The starting design is a 92-residue minibinder directed at the IrrE N-terminal-like domain-containing protein of Drulisvirus.

Target sequence: MKAKHIKVTVPIYGTEMFITSEEEECTRLAKKHCGVRVGHEDYCANGMVVYANDTQIIWLPARASLRTIAHECTHIAMNMCHYKGMLIDTNNQEPFTYLMGYLVYEVERAHKRLNNDN

Starting design: GSTDDGKRPRIRIRLQFPDKGTPILTFRLEEPGKEVSLAVTFNLPFDPNKPDVLIQIFEALPKEAQELIARYSKASAEELREIIERLERIQR

Co-folded model of the target and the binder:
């Protein structure tokens, strides 16, 4: 039986991130964890992030490109910086760039697992 | 997406990579209505030539600290204070 989502706890920051390719699962997670209603029309996008507090939910349809993954992971990273009080500092870039590397790697890996049988 | 800016305690985080020395990781409990915040700072090694720097820094923390960090996203206001106080004891 295939999982409908993958949950990741981000190292250091402790943020809970839910990754899914299914619209119904994203709607369920958004209501359960964020108190946010996601409508049918929202799924016309190429991907989507829903969040509240220290929870991030990323929906990526099976055909989502690396461009889309990078776009949505950037939202998550910036949301986390806001919630954690982290400065995005162009003179001290490594905290943000290492976070981005982690997010893109883990989200892409999860997306492949959710959409592949092998 | 949506944002929740409600009045609740949060653990704020600062990670610094100085030109010399080890990364500096600070956890700070921010509580509404209080000027003074509890804070804990760790100095943690990493190898910049290896991948997964975020994982390296996290794994350099004592295991008890790793477990506390994994739980604070679900913690109540009271639990967050207990978490930061325990992190402080671990650091000492």
């Amino acid at each position: 039986m295939k999982a409908k989502h993958i949950k990741v706890t981000v190292p250091i920051y402790g943020t809970e991130m839910f990754i899914t390719s299914e619209e119904e699962e994203c709607t369920r997670l958004a209501k359960k964890h964020c108190g946010v209603r996601v409508g049918h029309e929202d799924y016309c996008a190429n991907g989507m992030v829903v969040y509240a507090n220290d929870t991030q939910i990323i929906w990526l349809p099976a055909r989502a490109s690396l461009r889309t993954i990078a776009h949505e992971c950037t939202h998550i990273a910036m949301n986390m910086c806001h919630y954690k009080g982290m400065l995005i500092d162009t003179n001290n870039q490594e905290p943000f760039t290492y976070l981005m590397g982690y997010l893109v790697y883990e989200v892409e890996r999860a997306h492949k697992r959710l959409n592949n049988d092998n | 997406g949506s944002t929740d800016d409600g009045k609740r305690p949060r653990i704020r985080i600062r990670l610094q990579f100085p030109d010399k020395g080890t990364p500096i990781l600070t956890f700070r409990l921010e509580e509404p209505g209080k000027e003074v915040s509890l804070a804990v700072t760790f100095n943690l090694p990493f190898d910049p030539n290896k991948p997964d720097v975020l994982i390296q820094i996290f794994e350099a923390l004592p295991k008890e600290a790793q477990e506390l960090i994994a739980r604070y996203s679900k913690a109540s206001a009271e639990e967050l204070r207990e978490i930061i106080e325990r992190l402080e004891r671990i650091q000492r």

The binder's first strand runs alongside target Lys84, pairing backbones through Ile13. Binder Leu25, Leu54, Ile57, Phe58 and Ile69 gather around Ile12 in a target loop, while the binder's first helix rests against target Tyr98, Leu99 and Tyr102. All structures and outcomes here come from a structural model, so they are plausible predictions that no experiment has checked. Each round substitutes binder residues in the incumbent, the best design so far.

## Round 1

Problem: What follows from changing threonine 3 to serine, in the opening loop?

Solution: Predicted binding is essentially unchanged, and the incumbent stays. Thr3 lies against target Tyr51, while serine, a methyl group smaller, finds no lasting partner. That contact appears dispensable.

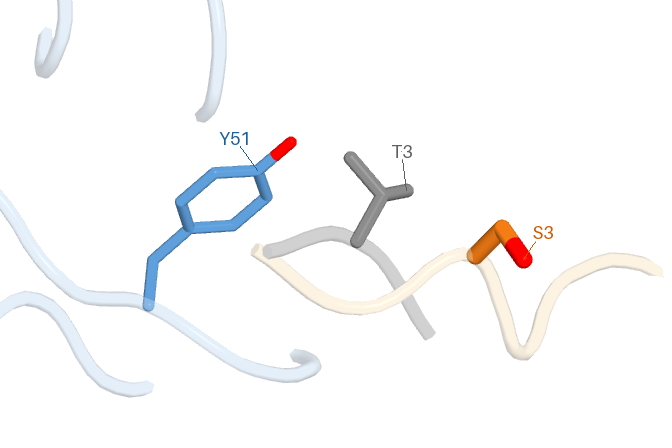
Threonine 3 to serine near target Tyr51, with the old side chain gray, the new one orange and target residues blue. Each close-up shows one of several predicted models, with close polar atoms joined by dashes; a bond that most other predictions lack is treated as absent in the text.

## Round 2

Problem: How does phenylalanine 17 to tyrosine, in a loop, fare?

Solution: Predicted affinity holds level, so Phe17 remains. Either ring sits against target Glu94, Pro95 and Tyr98, and the added hydroxyl finds no hydrogen bond there.

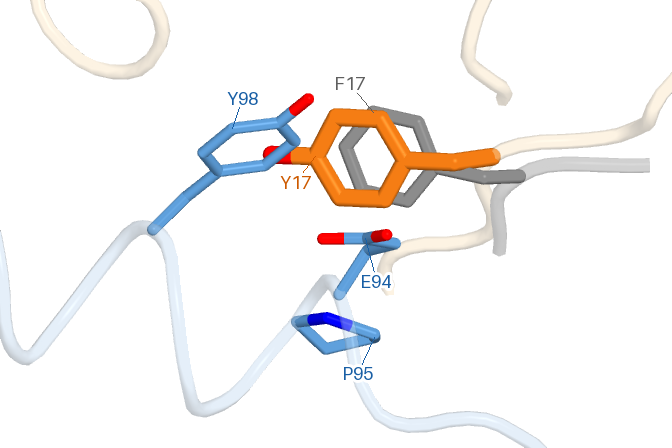
Phenylalanine 17 to tyrosine, with target Glu94, Pro95 and Tyr98.

## Round 3

Problem: What does tyrosine 72 to phenylalanine do in the second helix?

Solution: Predicted binding is improved, and this design becomes the incumbent. Tyr72 hydrogen-bonds to the backbone of target Ile12 and Tyr13 and packs against Tyr13 and Gly14, whereas phenylalanine only grazes this area. Binder Ile13 and Lys74 also lose some packing. The contacts do not explain the gain; perhaps stripping water from the hydroxyl costs more than its bonds repay.

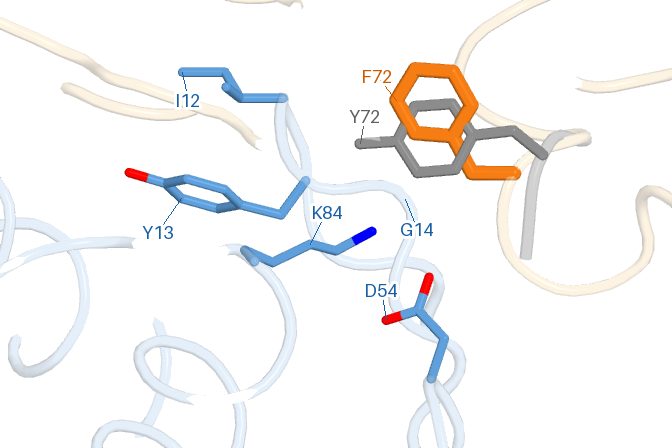
Tyrosine 72 to phenylalanine, with target Ile12, Tyr13, Gly14, Asp54 and Lys84.

## Round 4

Problem: What if threonine 3 to serine accompanies alanine 39 to serine, in the third strand?

Solution: Predicted binding is about the same, and neither is kept. Position 3 gives up a faint touch on target Asn53, and neither residue at 39 engages the target. Binder Ile13 regains target Ile12 without evident benefit.

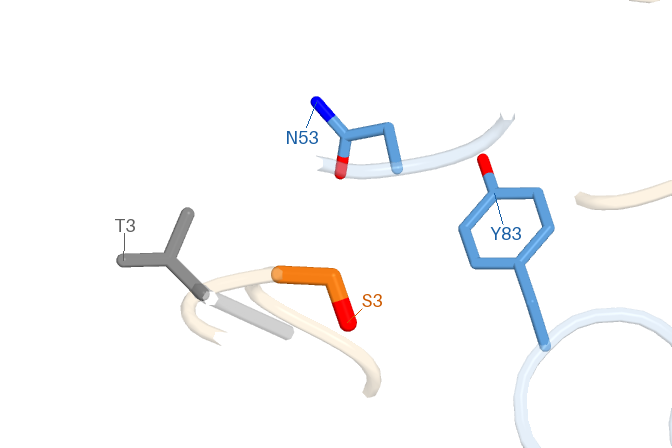
Threonine 3 to serine, with target Asn53 and Tyr83.

## Round 5

Problem: How does the first strand respond to isoleucine 11 to glutamine?

Solution: The modelled interface deteriorates sharply, so Ile11 stays. Isoleucine merely brushes target Lys84, while glutamine packs against it and hydrogen-bonds to target Asp54. Added contact thus accompanies a loss, possibly because the strand needs the support of a hydrophobic, beta-branched residue.

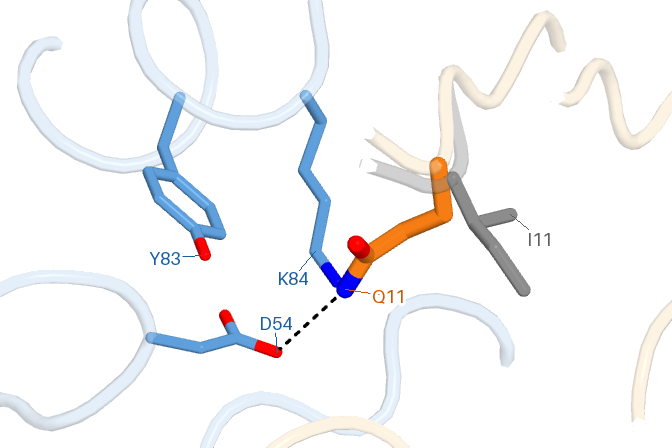
Isoleucine 11 to glutamine, with target Asp54, Tyr83 and Lys84.

## Round 6

Problem: What comes of leucine 15 to isoleucine, in the first strand, with isoleucine 55 to alanine, in the first helix?

Solution: Predicted affinity decreases, and the pair is dropped. Ile15 sits more firmly than leucine on target Ile12, Tyr13 and Pro95, and binder Ile13 gains target Met86, but the short Ala55 loses target Tyr102. Neither substitution can be blamed separately.

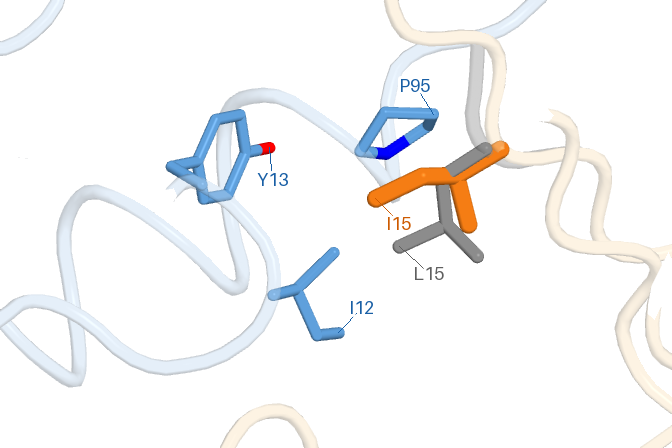
Leucine 15 to isoleucine, with target Ile12, Tyr13 and Pro95.

## Round 7

Problem: What is the effect of arginine 12 to aspartate, in the first strand, with isoleucine 55 to threonine?

Solution: The pair is predicted to impair binding severely and is set aside. Arg12 hydrogen-bonds to the backbone of target His82 and Tyr83; aspartate, short and negative, is ill suited to backbone carbonyls and makes neither bond. Binder Ile13 loses its backbone pairing with target Lys84, and binder Arg10 leaves target Tyr83. The loosened strand is a likely cause, though Thr55 also slackens contact with target Tyr102.

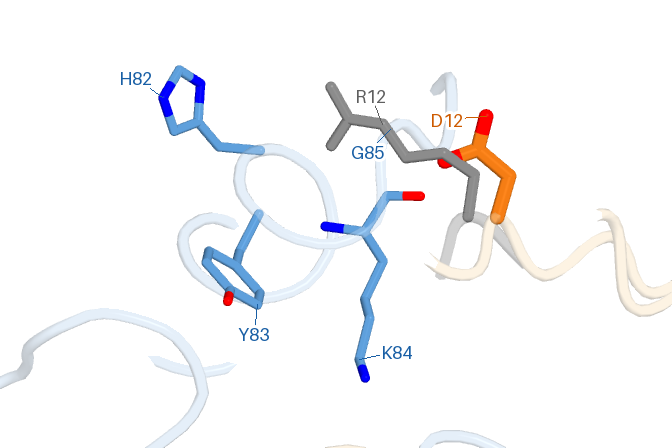
Arginine 12 to aspartate, with target His82, Tyr83, Lys84 and Gly85.

## Round 8

Problem: How does the first helix take isoleucine 55 to alanine plus isoleucine 57 to valine?

Solution: Predicted binding is reduced, and the incumbent stands. Val57 still meets target Ile12, but Ala55 loses target Tyr102, binder Leu54 loses target Tyr98, and binder Asp52 nears the like-charged target Glu106. Trimming both side chains may shift the helix. Ala55 recurs from round 6, but is never tested alone.

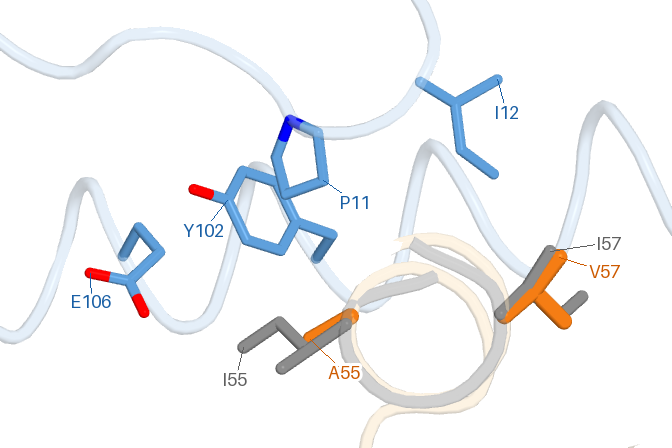
Isoleucine 55 to alanine and isoleucine 57 to valine, with target Pro11, Ile12, Tyr102 and Glu106.

## Round 9

Problem: What happens with leucine 80 to arginine, in the third helix?

Solution: The variant is far inferior by the score and is discarded. Leu80 has no stable contact with the target, yet with arginine the model cannot place the binder reliably. A charge here may disrupt the binder's own hydrophobic core.

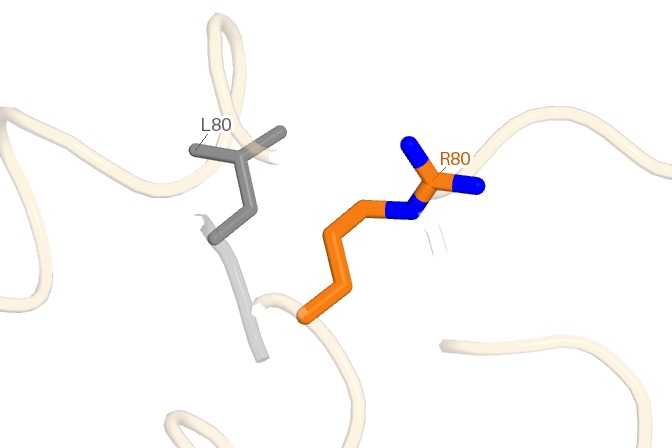
Leucine 80 to arginine, with no target residue near enough to draw.

## Round 10

Problem: Where do valine 53 to arginine and isoleucine 55 to serine, both in the first helix, lead?

Solution: Predicted affinity is about level, and neither is adopted. Arg53 lies on target Tyr98 as valine does, presumably through its aliphatic stem, while Ser55 only skims target Pro11 and Tyr102. Unless arginine compensates, bulk at 55 matters less than rounds 6 and 8 might suggest.

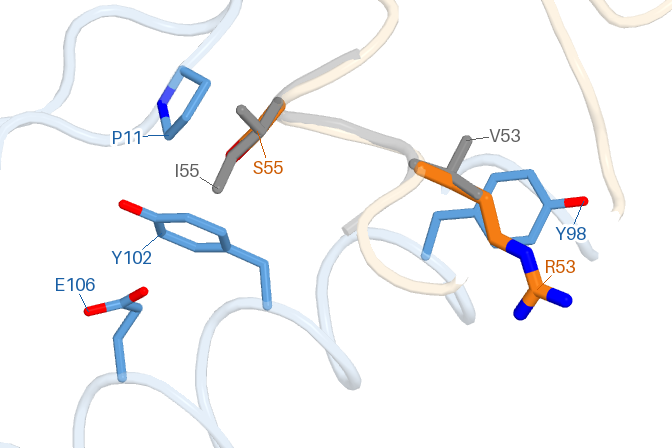
Isoleucine 55 to serine and valine 53 to arginine, with target Pro11, Tyr98, Tyr102 and Glu106.

## Round 11

Problem: What does threonine 3 to serine do alone, now that Phe72 is present?

Solution: Predicted binding is effectively unchanged, and Thr3 stays. Only a marginal contact with target Asn53 disappears.

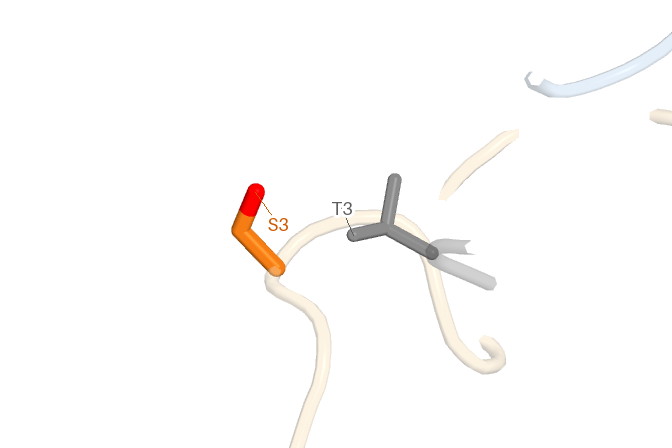
Threonine 3 to serine, with the old binder laid onto the new pose and no target residue in range.

## Round 12

Problem: What results from threonine 3 to serine with proline 23 to valine, in the second strand?

Solution: The modelled interface improves greatly, and both enter the incumbent. Neither new residue holds onto the target, although binder Ile13 gains target Met86. Since Ser3 alone is neutral in round 11, the credit likely belongs to Val23. Valine favors strands and supplies the backbone NH that proline lacks, so it may steady the binder's sheet.

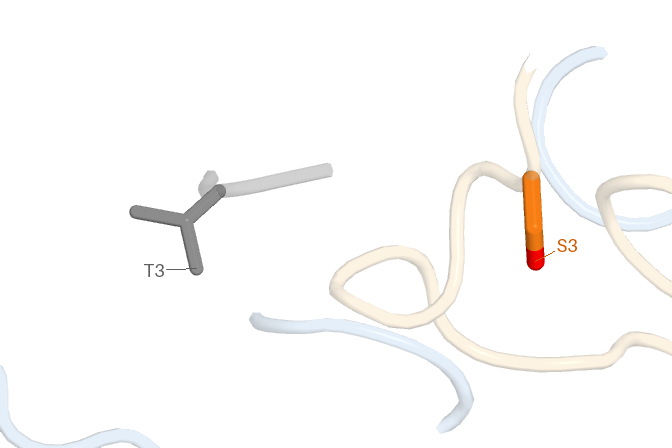
Threonine 3 to serine, with the old binder superposed on the new pose and no target residue close enough to show.

## Round 13

Problem: How does isoleucine 55 to leucine compare?

Solution: Predicted affinity barely moves, so Ile55 remains. Leucine trades target Tyr102 for a light touch on Pro11. Binder Leu54 loses target Tyr98, while binder Ser73 gains a hydrogen bond to the backbone of target Gly14. The contact between position 55 and target Tyr102 seems replaceable.

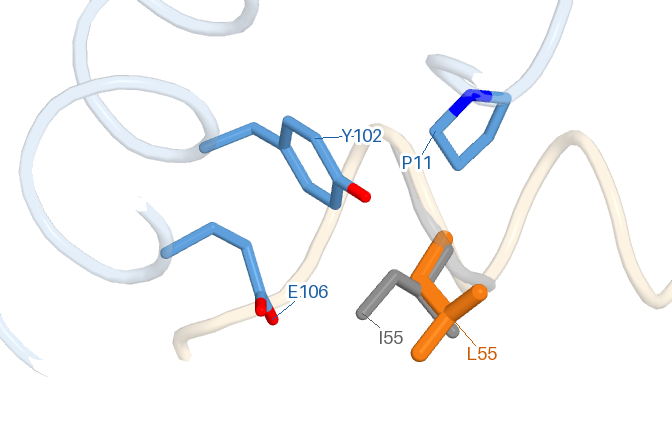
Isoleucine 55 to leucine, with target Pro11, Tyr102 and Glu106.

## Round 14

Problem: What does leucine 15 to methionine bring?

Solution: Predicted binding is roughly unchanged, and Leu15 is retained. Leucine contacts target Pro95, and the longer, flexible methionine also reaches target Ile12 and Tyr13. Binder Ser73 and Leu54 gain and lose the same contacts as in round 13. The wider reach yields no net benefit.

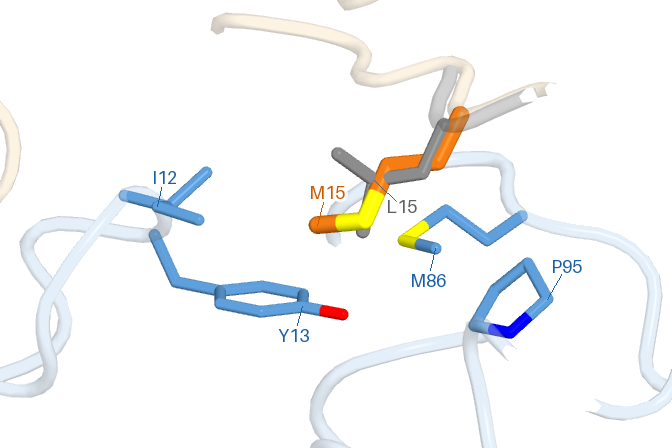
Leucine 15 to methionine, with target Ile12, Tyr13, Met86 and Pro95.

## Round 15

Problem: What is the outcome of phenylalanine 58 to valine, in the first helix?

Solution: The substitution is predicted to impair binding and is not kept. Phenylalanine spans target Pro11 and Ile12, but valine reaches only Pro11. This probably opens a gap beside target Ile12, which a new hydrogen bond from binder Ser73 to target Gly14 does not offset.

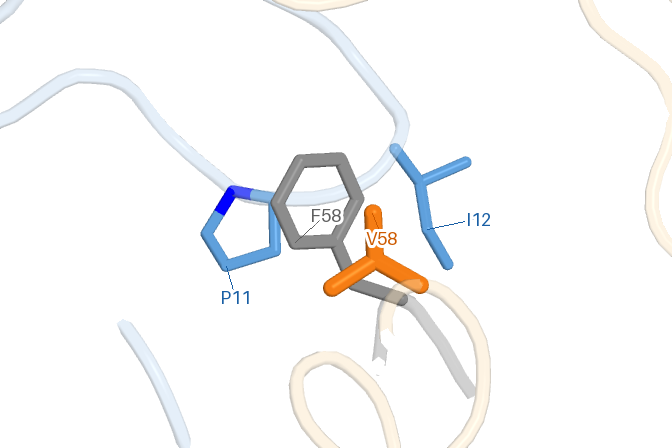
Phenylalanine 58 to valine, with target Pro11 and Ile12.

## Round 16

Problem: How do phenylalanine 27 to valine, in the second strand, and phenylalanine 46 to aspartate, in a loop, fare together?

Solution: Predicted affinity decreases steeply, and both phenylalanines stay. Val27 loses target Ile12, Asp46 loses a slight touch on target Tyr98, and binder Ile13 leaves target Met86. Removing both rings could weaken the fold as well as the interface, and their shares cannot be separated.

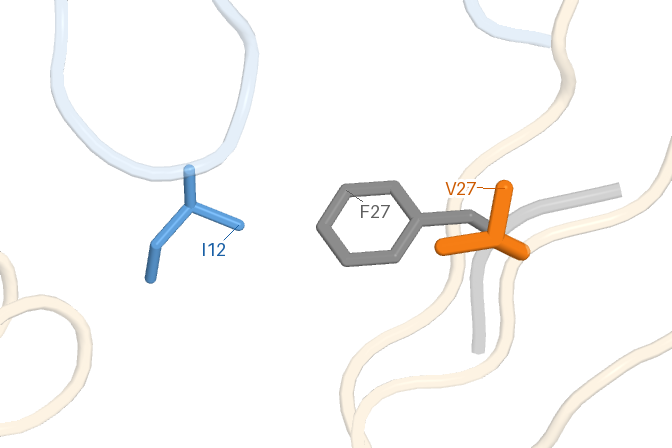
Phenylalanine 27 to valine, with target Ile12.

## Round 17

Problem: What follows from leucine 25 to glutamate, in the second strand, with phenylalanine 58 to leucine?

Solution: Predicted binding is greatly reduced, and the incumbent holds. Leu58 keeps target Pro11 and Ile12, but Glu25 scarcely meets Ile12, which Leu25 packs against. Binder Arg12, Ile13 and Phe72 lose contacts with target Tyr83, Met86 and Gly14, respectively. A charge in this hydrophobic cluster is the likelier culprit, though it is not isolated.

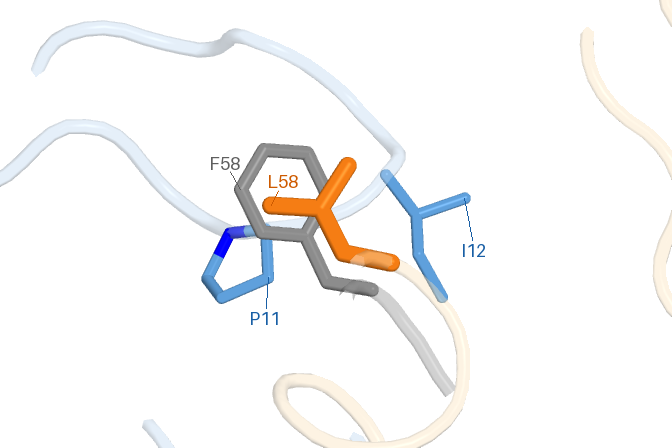
Phenylalanine 58 to leucine, with target Pro11 and Ile12.

## Round 18

Problem: What comes of arginine 10 to leucine, in the first strand, with leucine 25 to tryptophan?

Solution: This design is much inferior by the score and is dropped. In the incumbent, Arg10 rests on target Tyr83 and Leu25 on target Ile12, but the variant has no trustworthy placement from which to read contacts. Tryptophan may crowd target Ile12, or losing arginine may matter.

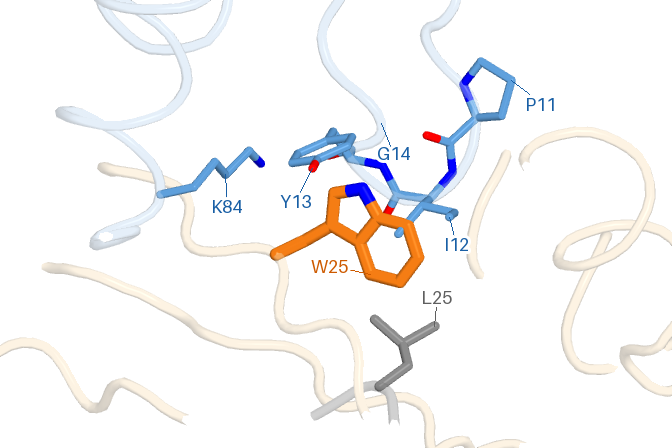
Leucine 25 to tryptophan, with the variant laid onto the earlier pose beside target Pro11, Ile12, Tyr13, Gly14 and Lys84.

## Round 19

Problem: What do arginine 10 to phenylalanine and arginine 12 to glutamine do together?

Solution: The modelled interface deteriorates badly, and both arginines are retained. In the incumbent they meet target Tyr83, Arg10 by packing and Arg12 by a backbone hydrogen bond. The variant's position is too uncertain to interpret, but long, positive side chains may suit this helix end, where backbone carbonyls tend to be exposed.

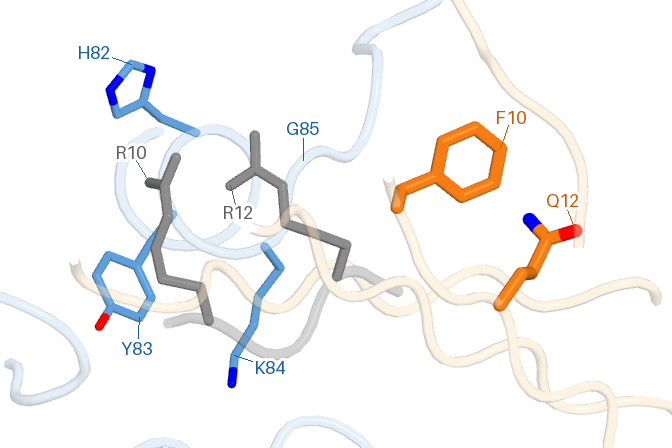
Arginine 12 to glutamine and arginine 10 to phenylalanine, with the variant laid onto the earlier pose beside target His82, Tyr83, Lys84 and Gly85.

## What the predictions favor

The best design is that of round 12, carrying tyrosine 72 to phenylalanine, threonine 3 to serine and proline 23 to valine. Its interface is confidently modelled, and its predicted binding is greatly improved over the start.

Final design: GSSDDGKRPRIRIRLQFPDKGTVILTFRLEEPGKEVSLAVTFNLPFDPNKPDVLIQIFEALPKEAQELIARFSKASAEELREIIERLERIQR

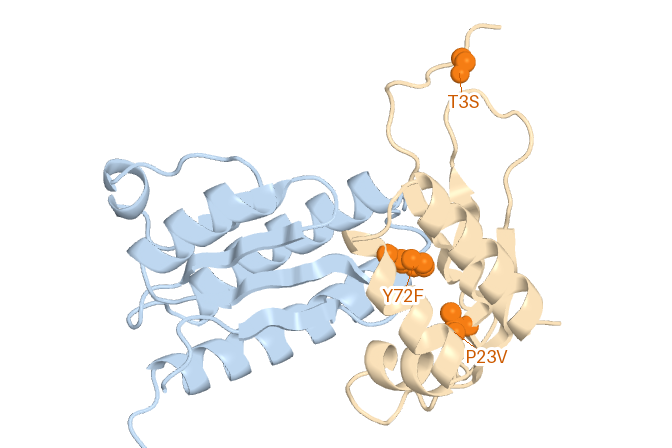
The final complex, with the target pale blue, the binder pale orange and side chains that differ from the start as orange spheres.

The predictions favor a hydrophobic enclosure for target Ile12, built from binder Leu25, Phe27, Leu54, Ile57, Phe58 and Ile69. They also favor a strand alongside target Tyr83 and Lys84, with arginines at binder positions 10 and 12 and backbone pairing through Ile13. Binder Phe17 and Leu54 cover the target helix around Tyr98, and phenylalanine is preferred to tyrosine at binder position 72. Binder positions 3, 15, 17 and 55 accept some conservative substitutions.

Away from direct contact, the model prefers binder Val23, Ile11 and Leu80, probably because they support the fold. It argues against charge or gaps around target Ile12, and against designs that give up the strand's arginines. An added hydrogen bond or contact does not by itself raise predicted affinity.